Nanobody substitutions against a Tsi6 domain-containing protein

Target, a Tsi6 domain-containing protein from Cellvibrionaceae (possibly a single domain of it): MNLLNVERAALQAIDKFTNQKIINTNDPSIQSILAQLNFIASCAKQGKNPRSSLPEGKSFTYGIISSREFASPDELELKKYLIEVDKELYPEAYKS

Starting nanobody: EVQLVESGGGLVQAGGSLRLSCVASGIDVSESAMAWYRQPPGNERDWVATIILDTTIYADSVKGRFTVSRDNAKNTLYLQMNSLEPEDTATYYCWDYWWEIWGQGTLVTVSS

All structures and binding effects here are predicted by computation, and none is an experimental result. Residues are numbered sequentially along each chain, not by an antibody scheme.

The site is a helical surface and a neighbouring loop. At the start, binder framework residues Y37 and W47 rest on target Q31. In the binder's CDR2, I52 covers target A35, N38 and F39, and L53 meets target F39 and S42. In its CDR3, Y97 lies against target Q31, S32 and A35, W98 reaches from target Q36 and F39 to L54, P55, K58 and F60, and W99 also touches target P55 and K58. This design is the first lead.

Trial 1. I52N+D54Y, both in CDR2, gives a large predicted loss. The variant cannot be placed reliably on the target, so its contacts are unknown. Polar asparagine may be a poor substitute for isoleucine against target A35, N38 and F39, but the bulky tyrosine near target Q46 could also be responsible.

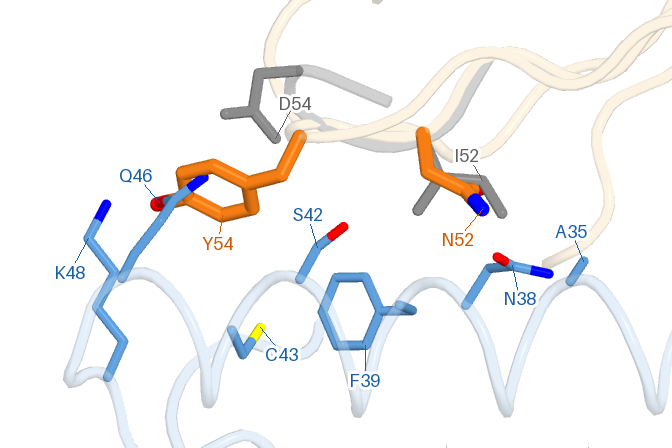
I52N+D54Y overlaid on the earlier pose, with old side chains gray, new ones orange, and target residues, including A35, N38, F39 and Q46, blue. Dashes in these pictures mark polar contacts in a single prediction; only those that persist from model to model count as bonds in the text.

Trial 2. L53Y in CDR2 is predicted to diminish binding. Leucine sits against target F39 and S42, whereas tyrosine keeps only F39. The longer, flat side chain probably fits this part of the helix less well than a branched aliphatic one.

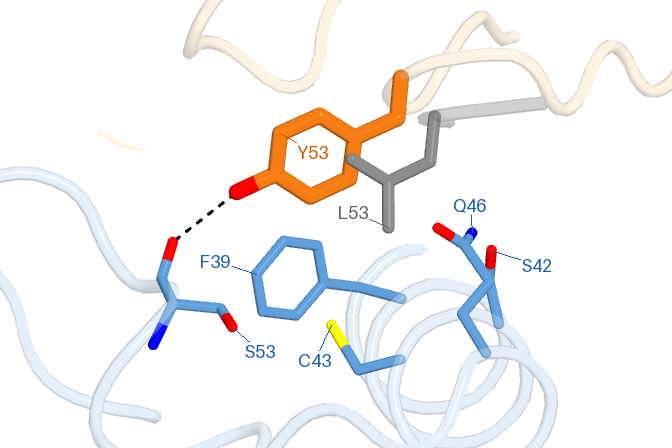
L53Y beside target F39, S42 and Q46.

Trial 3. Y97W in CDR3 brings a large predicted loss. Tyrosine lies along target Q31, S32 and A35, and with tryptophan no dependable binding arrangement emerges. The fused rings may be too bulky to sit this close to the helix.

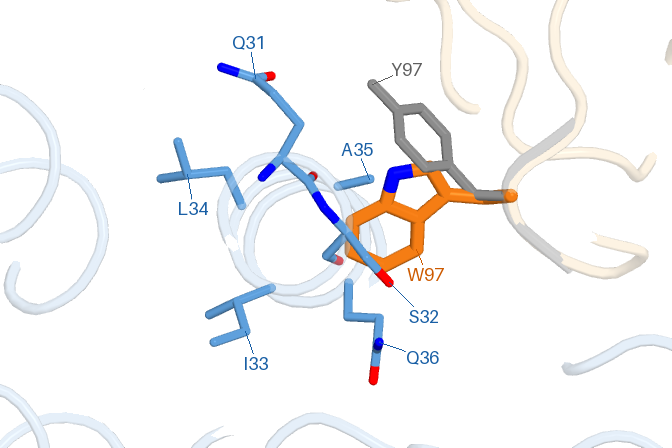
Y97W superimposed on the earlier pose, with target Q31, S32, A35 and Q36.

Trial 4. D54E in CDR2 leaves predicted binding essentially unchanged. Either acid only grazes target Q46, which suggests that this peripheral position tolerates extra length when the charge is kept. Binder I52 loses contact with target N38 at no evident cost. The substitution is not kept.

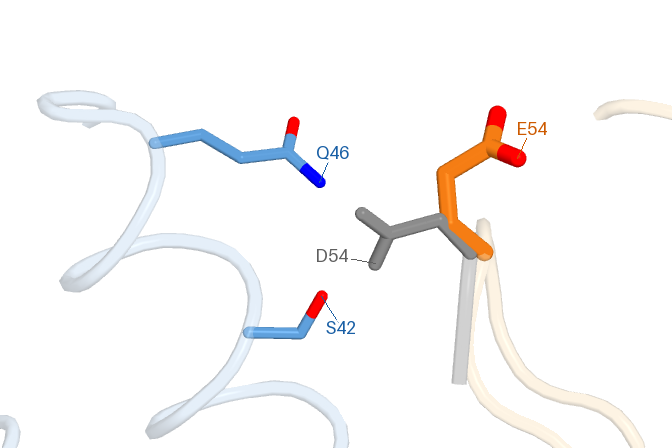
D54E near target S42 and Q46.

Trial 5. For E31W+W99Y, in CDR1 and CDR3, the result is a predicted loss. Binder E31 only brushes target P55, and W31 likewise only brushes target F39 and K48, so the large ring appears to find little to cover. Binder Y99 retains the contacts with target P55 and K58, while binder L53 slips off target F39. The effects of the two substitutions cannot be separated.

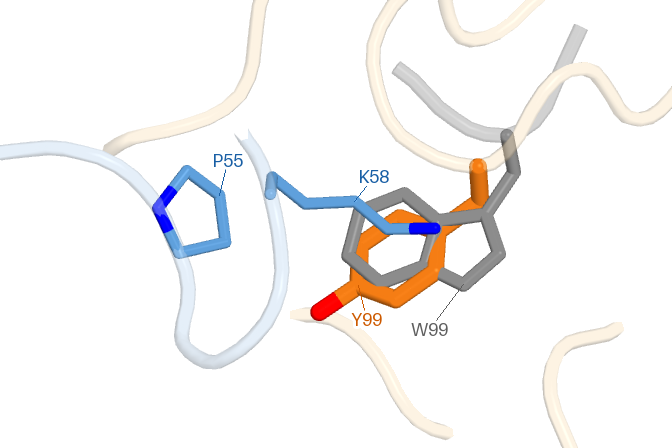
W99Y with target P55 and K58.

Trial 6. D54R is predicted to diminish binding. The binder's faint contact with target Q46 disappears, and arginine finds no lasting partner. Since glutamate is tolerated here, the reversed charge or greater length may matter, though the contacts explain little. The starting design remains the current lead.

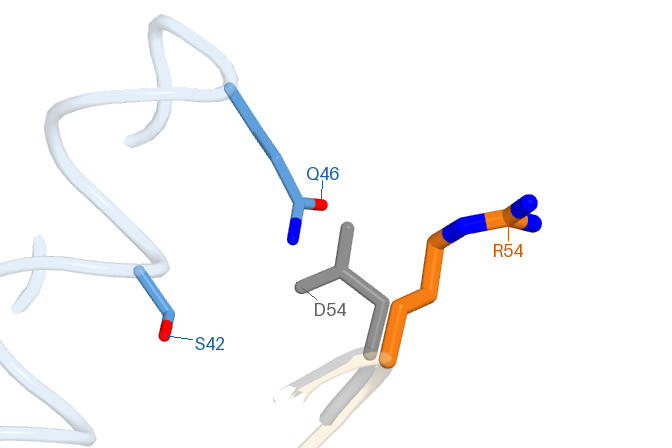
D54R alongside target S42 and Q46.

Trial 7. A33F+T56I, in CDR1 and CDR2, yields a predicted gain. Binder A33 has no stable contact, but F33 spreads over target S32, A35 and Q36. Binder position 56 has no stable contact before or after. The nanobody also shifts: its E31 settles on target P55, its Y37 hydrogen-bonds to the backbone of target N26, and its D46 also hydrogen-bonds to N26. In exchange, binder I52, Y97 and W98 release target N38, A35 and Q36, respectively. A phenyl ring filling space that alanine cannot reach is a plausible cause, but neither substitution is tested alone here. Both enter the current lead.

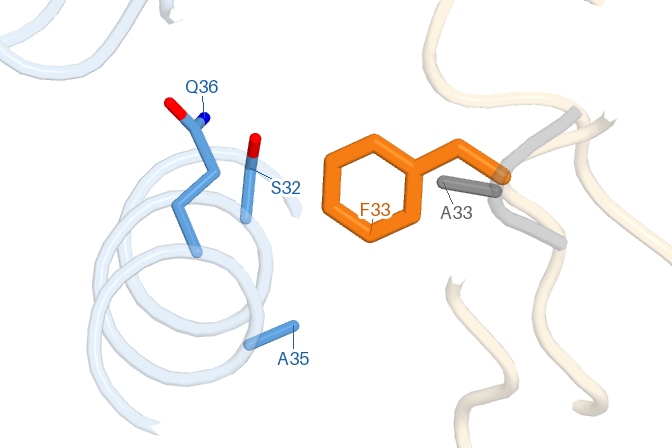
A33F with target S32, A35 and Q36, the old binder overlaid on the new pose.

Trial 8. L53Y+Y97L is predicted to diminish binding sharply. In the current lead, binder L53 touches target F39 and P55, and binder Y97 touches target P28, Q31 and S32. The variant has no trustworthy placement to compare. L53Y is already unfavorable in trial 2, but either substitution could contribute here.

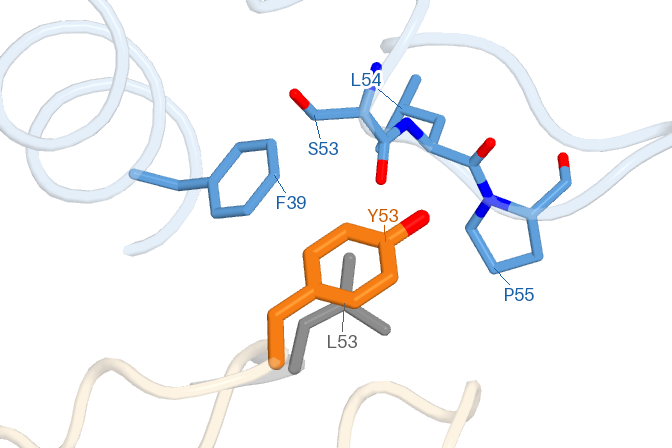
L53Y mapped onto the earlier pose, with target F39, L54 and P55.

Trial 9. With Y97D, the predicted loss is large. Aspartate forms a hydrogen bond to target S32 but gives up the ring's packing against target P28, Q31 and S32. Binder Y37 also loses its bond to the target N26 backbone, and binder T55 leaves target F39. In this background, the new bond apparently fails to make up for those losses.

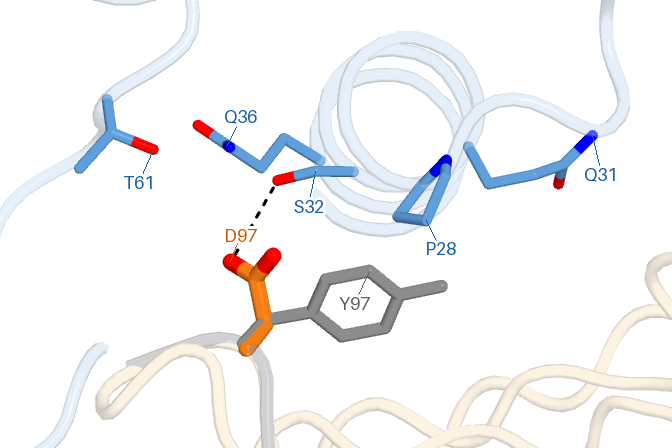
Y97D among target P28, Q31, S32, Q36 and T61.

Trial 10. Y97S produces a large predicted loss. Serine only skims target S32 and seems too short to replace the tyrosine's packing. Binder F33 also loses target S32, and the bond from binder Y37 to the target N26 backbone breaks.

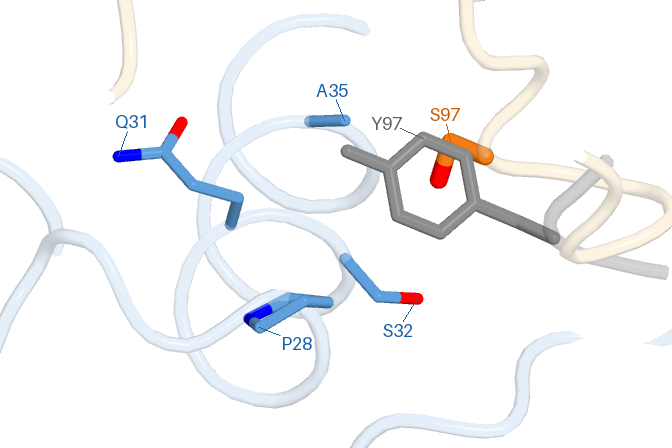
Y97S with target P28, Q31, S32 and A35.

Trial 11. T55L in CDR2 is predicted to boost binding. Threonine and leucine both lie against target N38 and F39, and binder T50 loses its contact with target A35, so new partners do not explain the gain. The larger, nonpolar leucine probably covers the target's F39 ring better. T55L joins A33F+T56I in the current lead.

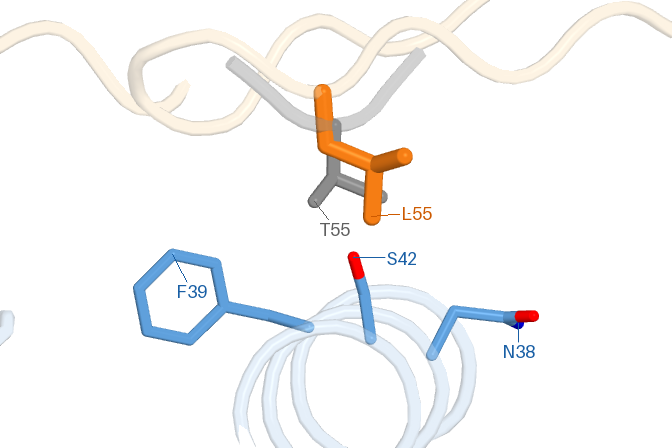
T55L beside target N38, F39 and S42.

Trial 12. Y97L on its own gives a predicted loss. Leucine keeps target S32 but not the tyrosine's contacts with target P28 and Q31. Binder W47 gains contact with target N26 and a hydrogen bond to target Q31, while binder D46 loses its bond to N26. Leucine may fall short because it offers neither a broad ring nor a polar group for the target's serine.

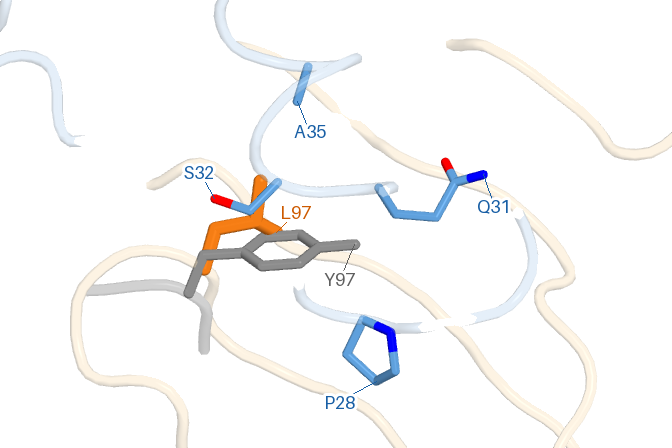
Y97L near target P28, Q31, S32 and A35.

Trial 13. L55H is predicted to diminish binding. Histidine touches target N38 and F39 just as leucine does, so the difference presumably lies in the quality of the fit. Leucine now outperforms both threonine and histidine, consistent with a preference for a nonpolar side chain beside target F39.

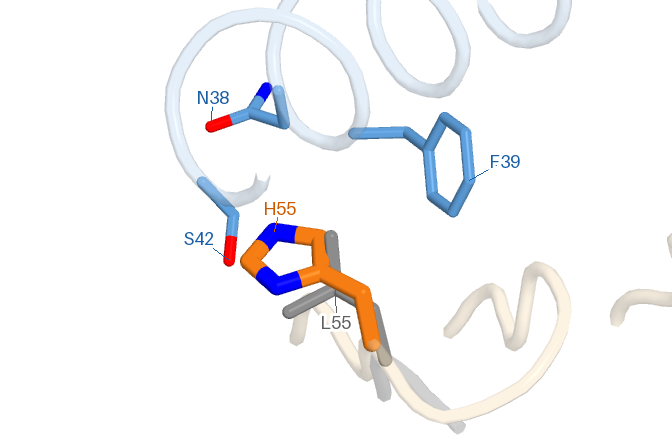
L55H with target N38, F39 and S42.

Trial 14. F33L in CDR1 leads to a predicted loss. Leucine holds target A35 and Q36 but no longer reaches target S32. Binder E31 leaves target P55, and binder D46 and the W47 backbone lose their hydrogen bonds to target N26. Binder W47 instead bonds to target Q31, and binder I52 and Y97 regain target N38 and A35, respectively. This partly reverses the changes of trial 7, suggesting that the phenyl ring supports the shifted pose.

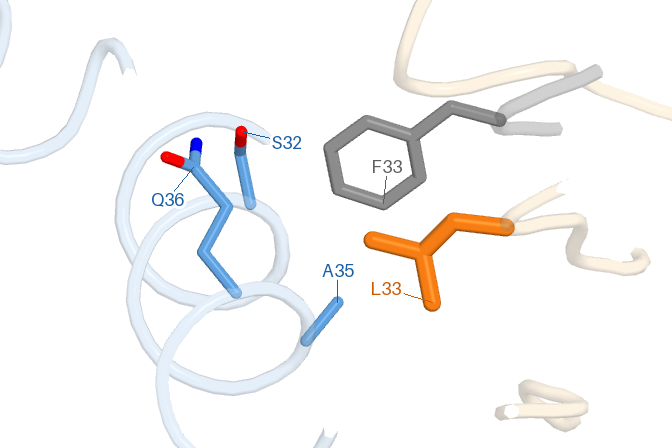
F33L against target S32, A35 and Q36.

Trial 15. W95S in CDR3 is predicted to diminish binding greatly. Tryptophan rests on target P28, while serine makes no lasting contact. Binder D46 also loses its bond to target N26, although binder Y97 picks up target A35. Aromatic faces pair well with proline rings, and removing this pairing is the likely cost.

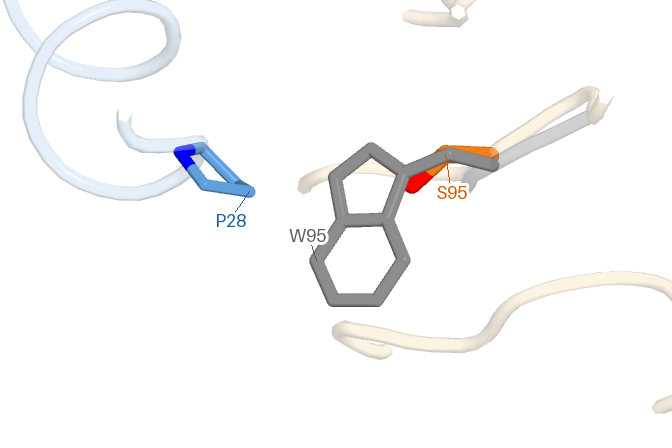
W95S next to target P28.

Trial 16. Y97D, now made with binder L55 in place, gives a predicted gain. Aspartate gives up the tyrosine's contacts with target P28 and Q31, but it both hydrogen-bonds to target S32 and sits closely against it. Binder L53 gains target L54 and binder W98 gains target P55, while binder D46 loses its bond to target N26. The same substitution is a large predicted loss in trial 9, and the backgrounds differ only by T55L. Leucine may steady CDR2 on target F39 enough for the carboxylate–hydroxyl pairing to pay off, though the contacts do not fully explain the reversal. Y97D is carried into the current lead.

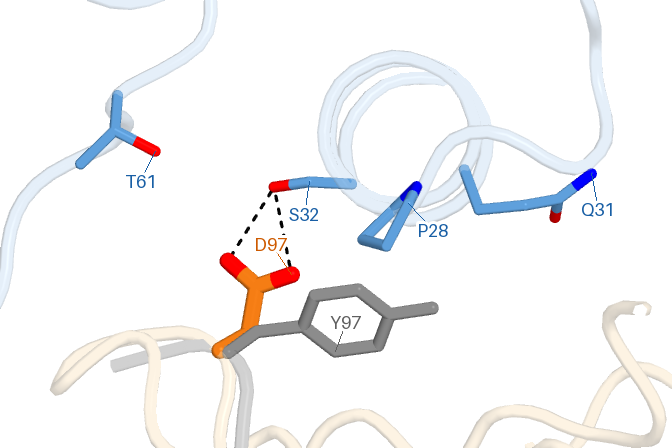
Y97D with target P28, Q31, S32 and T61.

Trial 17. E100A in CDR3 results in a large predicted loss. Glutamate forms a salt bridge with target R68, and alanine has no steady partner. Binder F33, L53 and L55 also lose target S32, L54 and F39, respectively, while binder F33 gains target F39 and binder I52 gains target A35. The charge pair probably helps orient the whole nanobody.

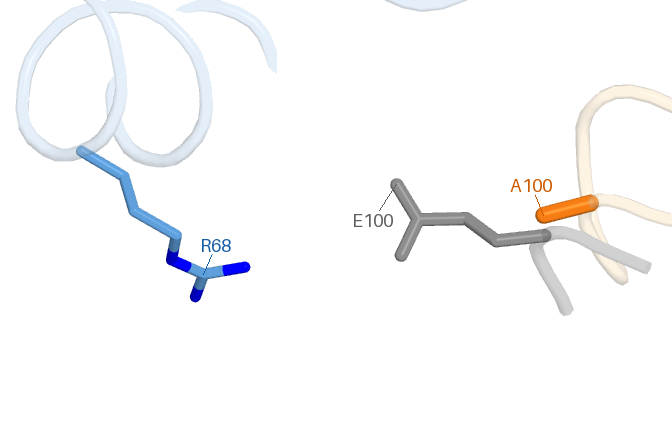
E100A near target R68.

Trial 18. I52Y+W98Y, in CDR2 and CDR3, is predicted to diminish binding severely. Binder Y52 keeps the isoleucine's contacts with target Q36 and F39 and adds target L54. Binder Y98, however, loses the tryptophan's hold on target P55 and K58. Binder F33 also leaves target Q36, and binder D97 sits less closely against target S32. Lost loop packing, crowding at binder position 52, or both could be responsible.

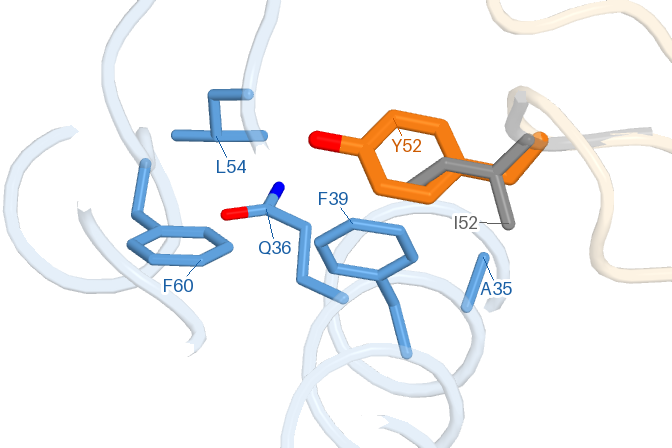
I52Y among target Q36, F39, L54 and F60.

The best design overall is that of trial 16, A33F+T55L+T56I+Y97D. It shows a large predicted gain over the start, and its interface is modelled with confidence.

Final nanobody: EVQLVESGGGLVQAGGSLRLSCVASGIDVSESFMAWYRQPPGNERDWVATIILDLIIYADSVKGRFTVSRDNAKNTLYLQMNSLEPEDTATYYCWDDWWEIWGQGTLVTVSS

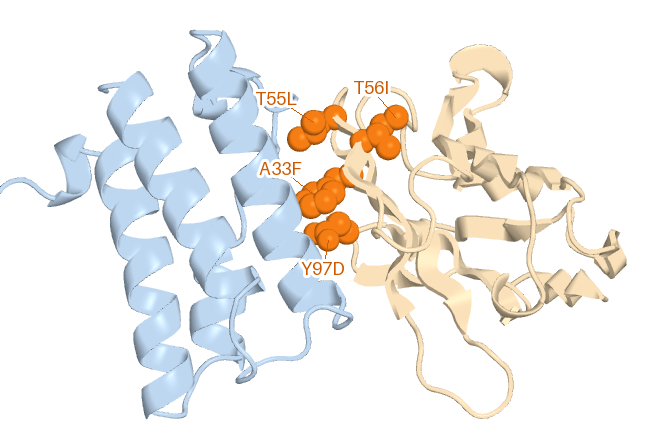
The final complex, with the target pale blue, the binder pale orange, and the side chains of A33F+T55L+T56I+Y97D as orange spheres.

Against this target, the predictions favor nonpolar coverage of the helix from S32 to F39. Binder position 33 does best with phenylalanine, which spans target S32, A35 and Q36. Binder I52, L53 and L55 form an aliphatic cluster around target F39, with leucine preferred to tyrosine at 53 and to threonine or histidine at 55. Tryptophans cover the target's prolines: binder W95 on P28, and binder W98 on P55 and nearby K58, although W98 is never changed alone.

Among polar contacts, the predictions favor an acid at binder position 100 to pair with target R68, and the final model also has a hydrogen bond from the binder's W47 backbone to target N26. Aspartate at binder position 97, bonded to target S32, is favored only with binder L55 present. Otherwise, tyrosine fares best there.

The binder changes to avoid, on these predictions, are cutting back W95 or E100, replacing F33 with leucine, putting tryptophan, serine or leucine at 97, and putting arginine at 54. Both replacements of binder I52 accompany large predicted losses, but each comes with another substitution, so the case for keeping isoleucine is less direct.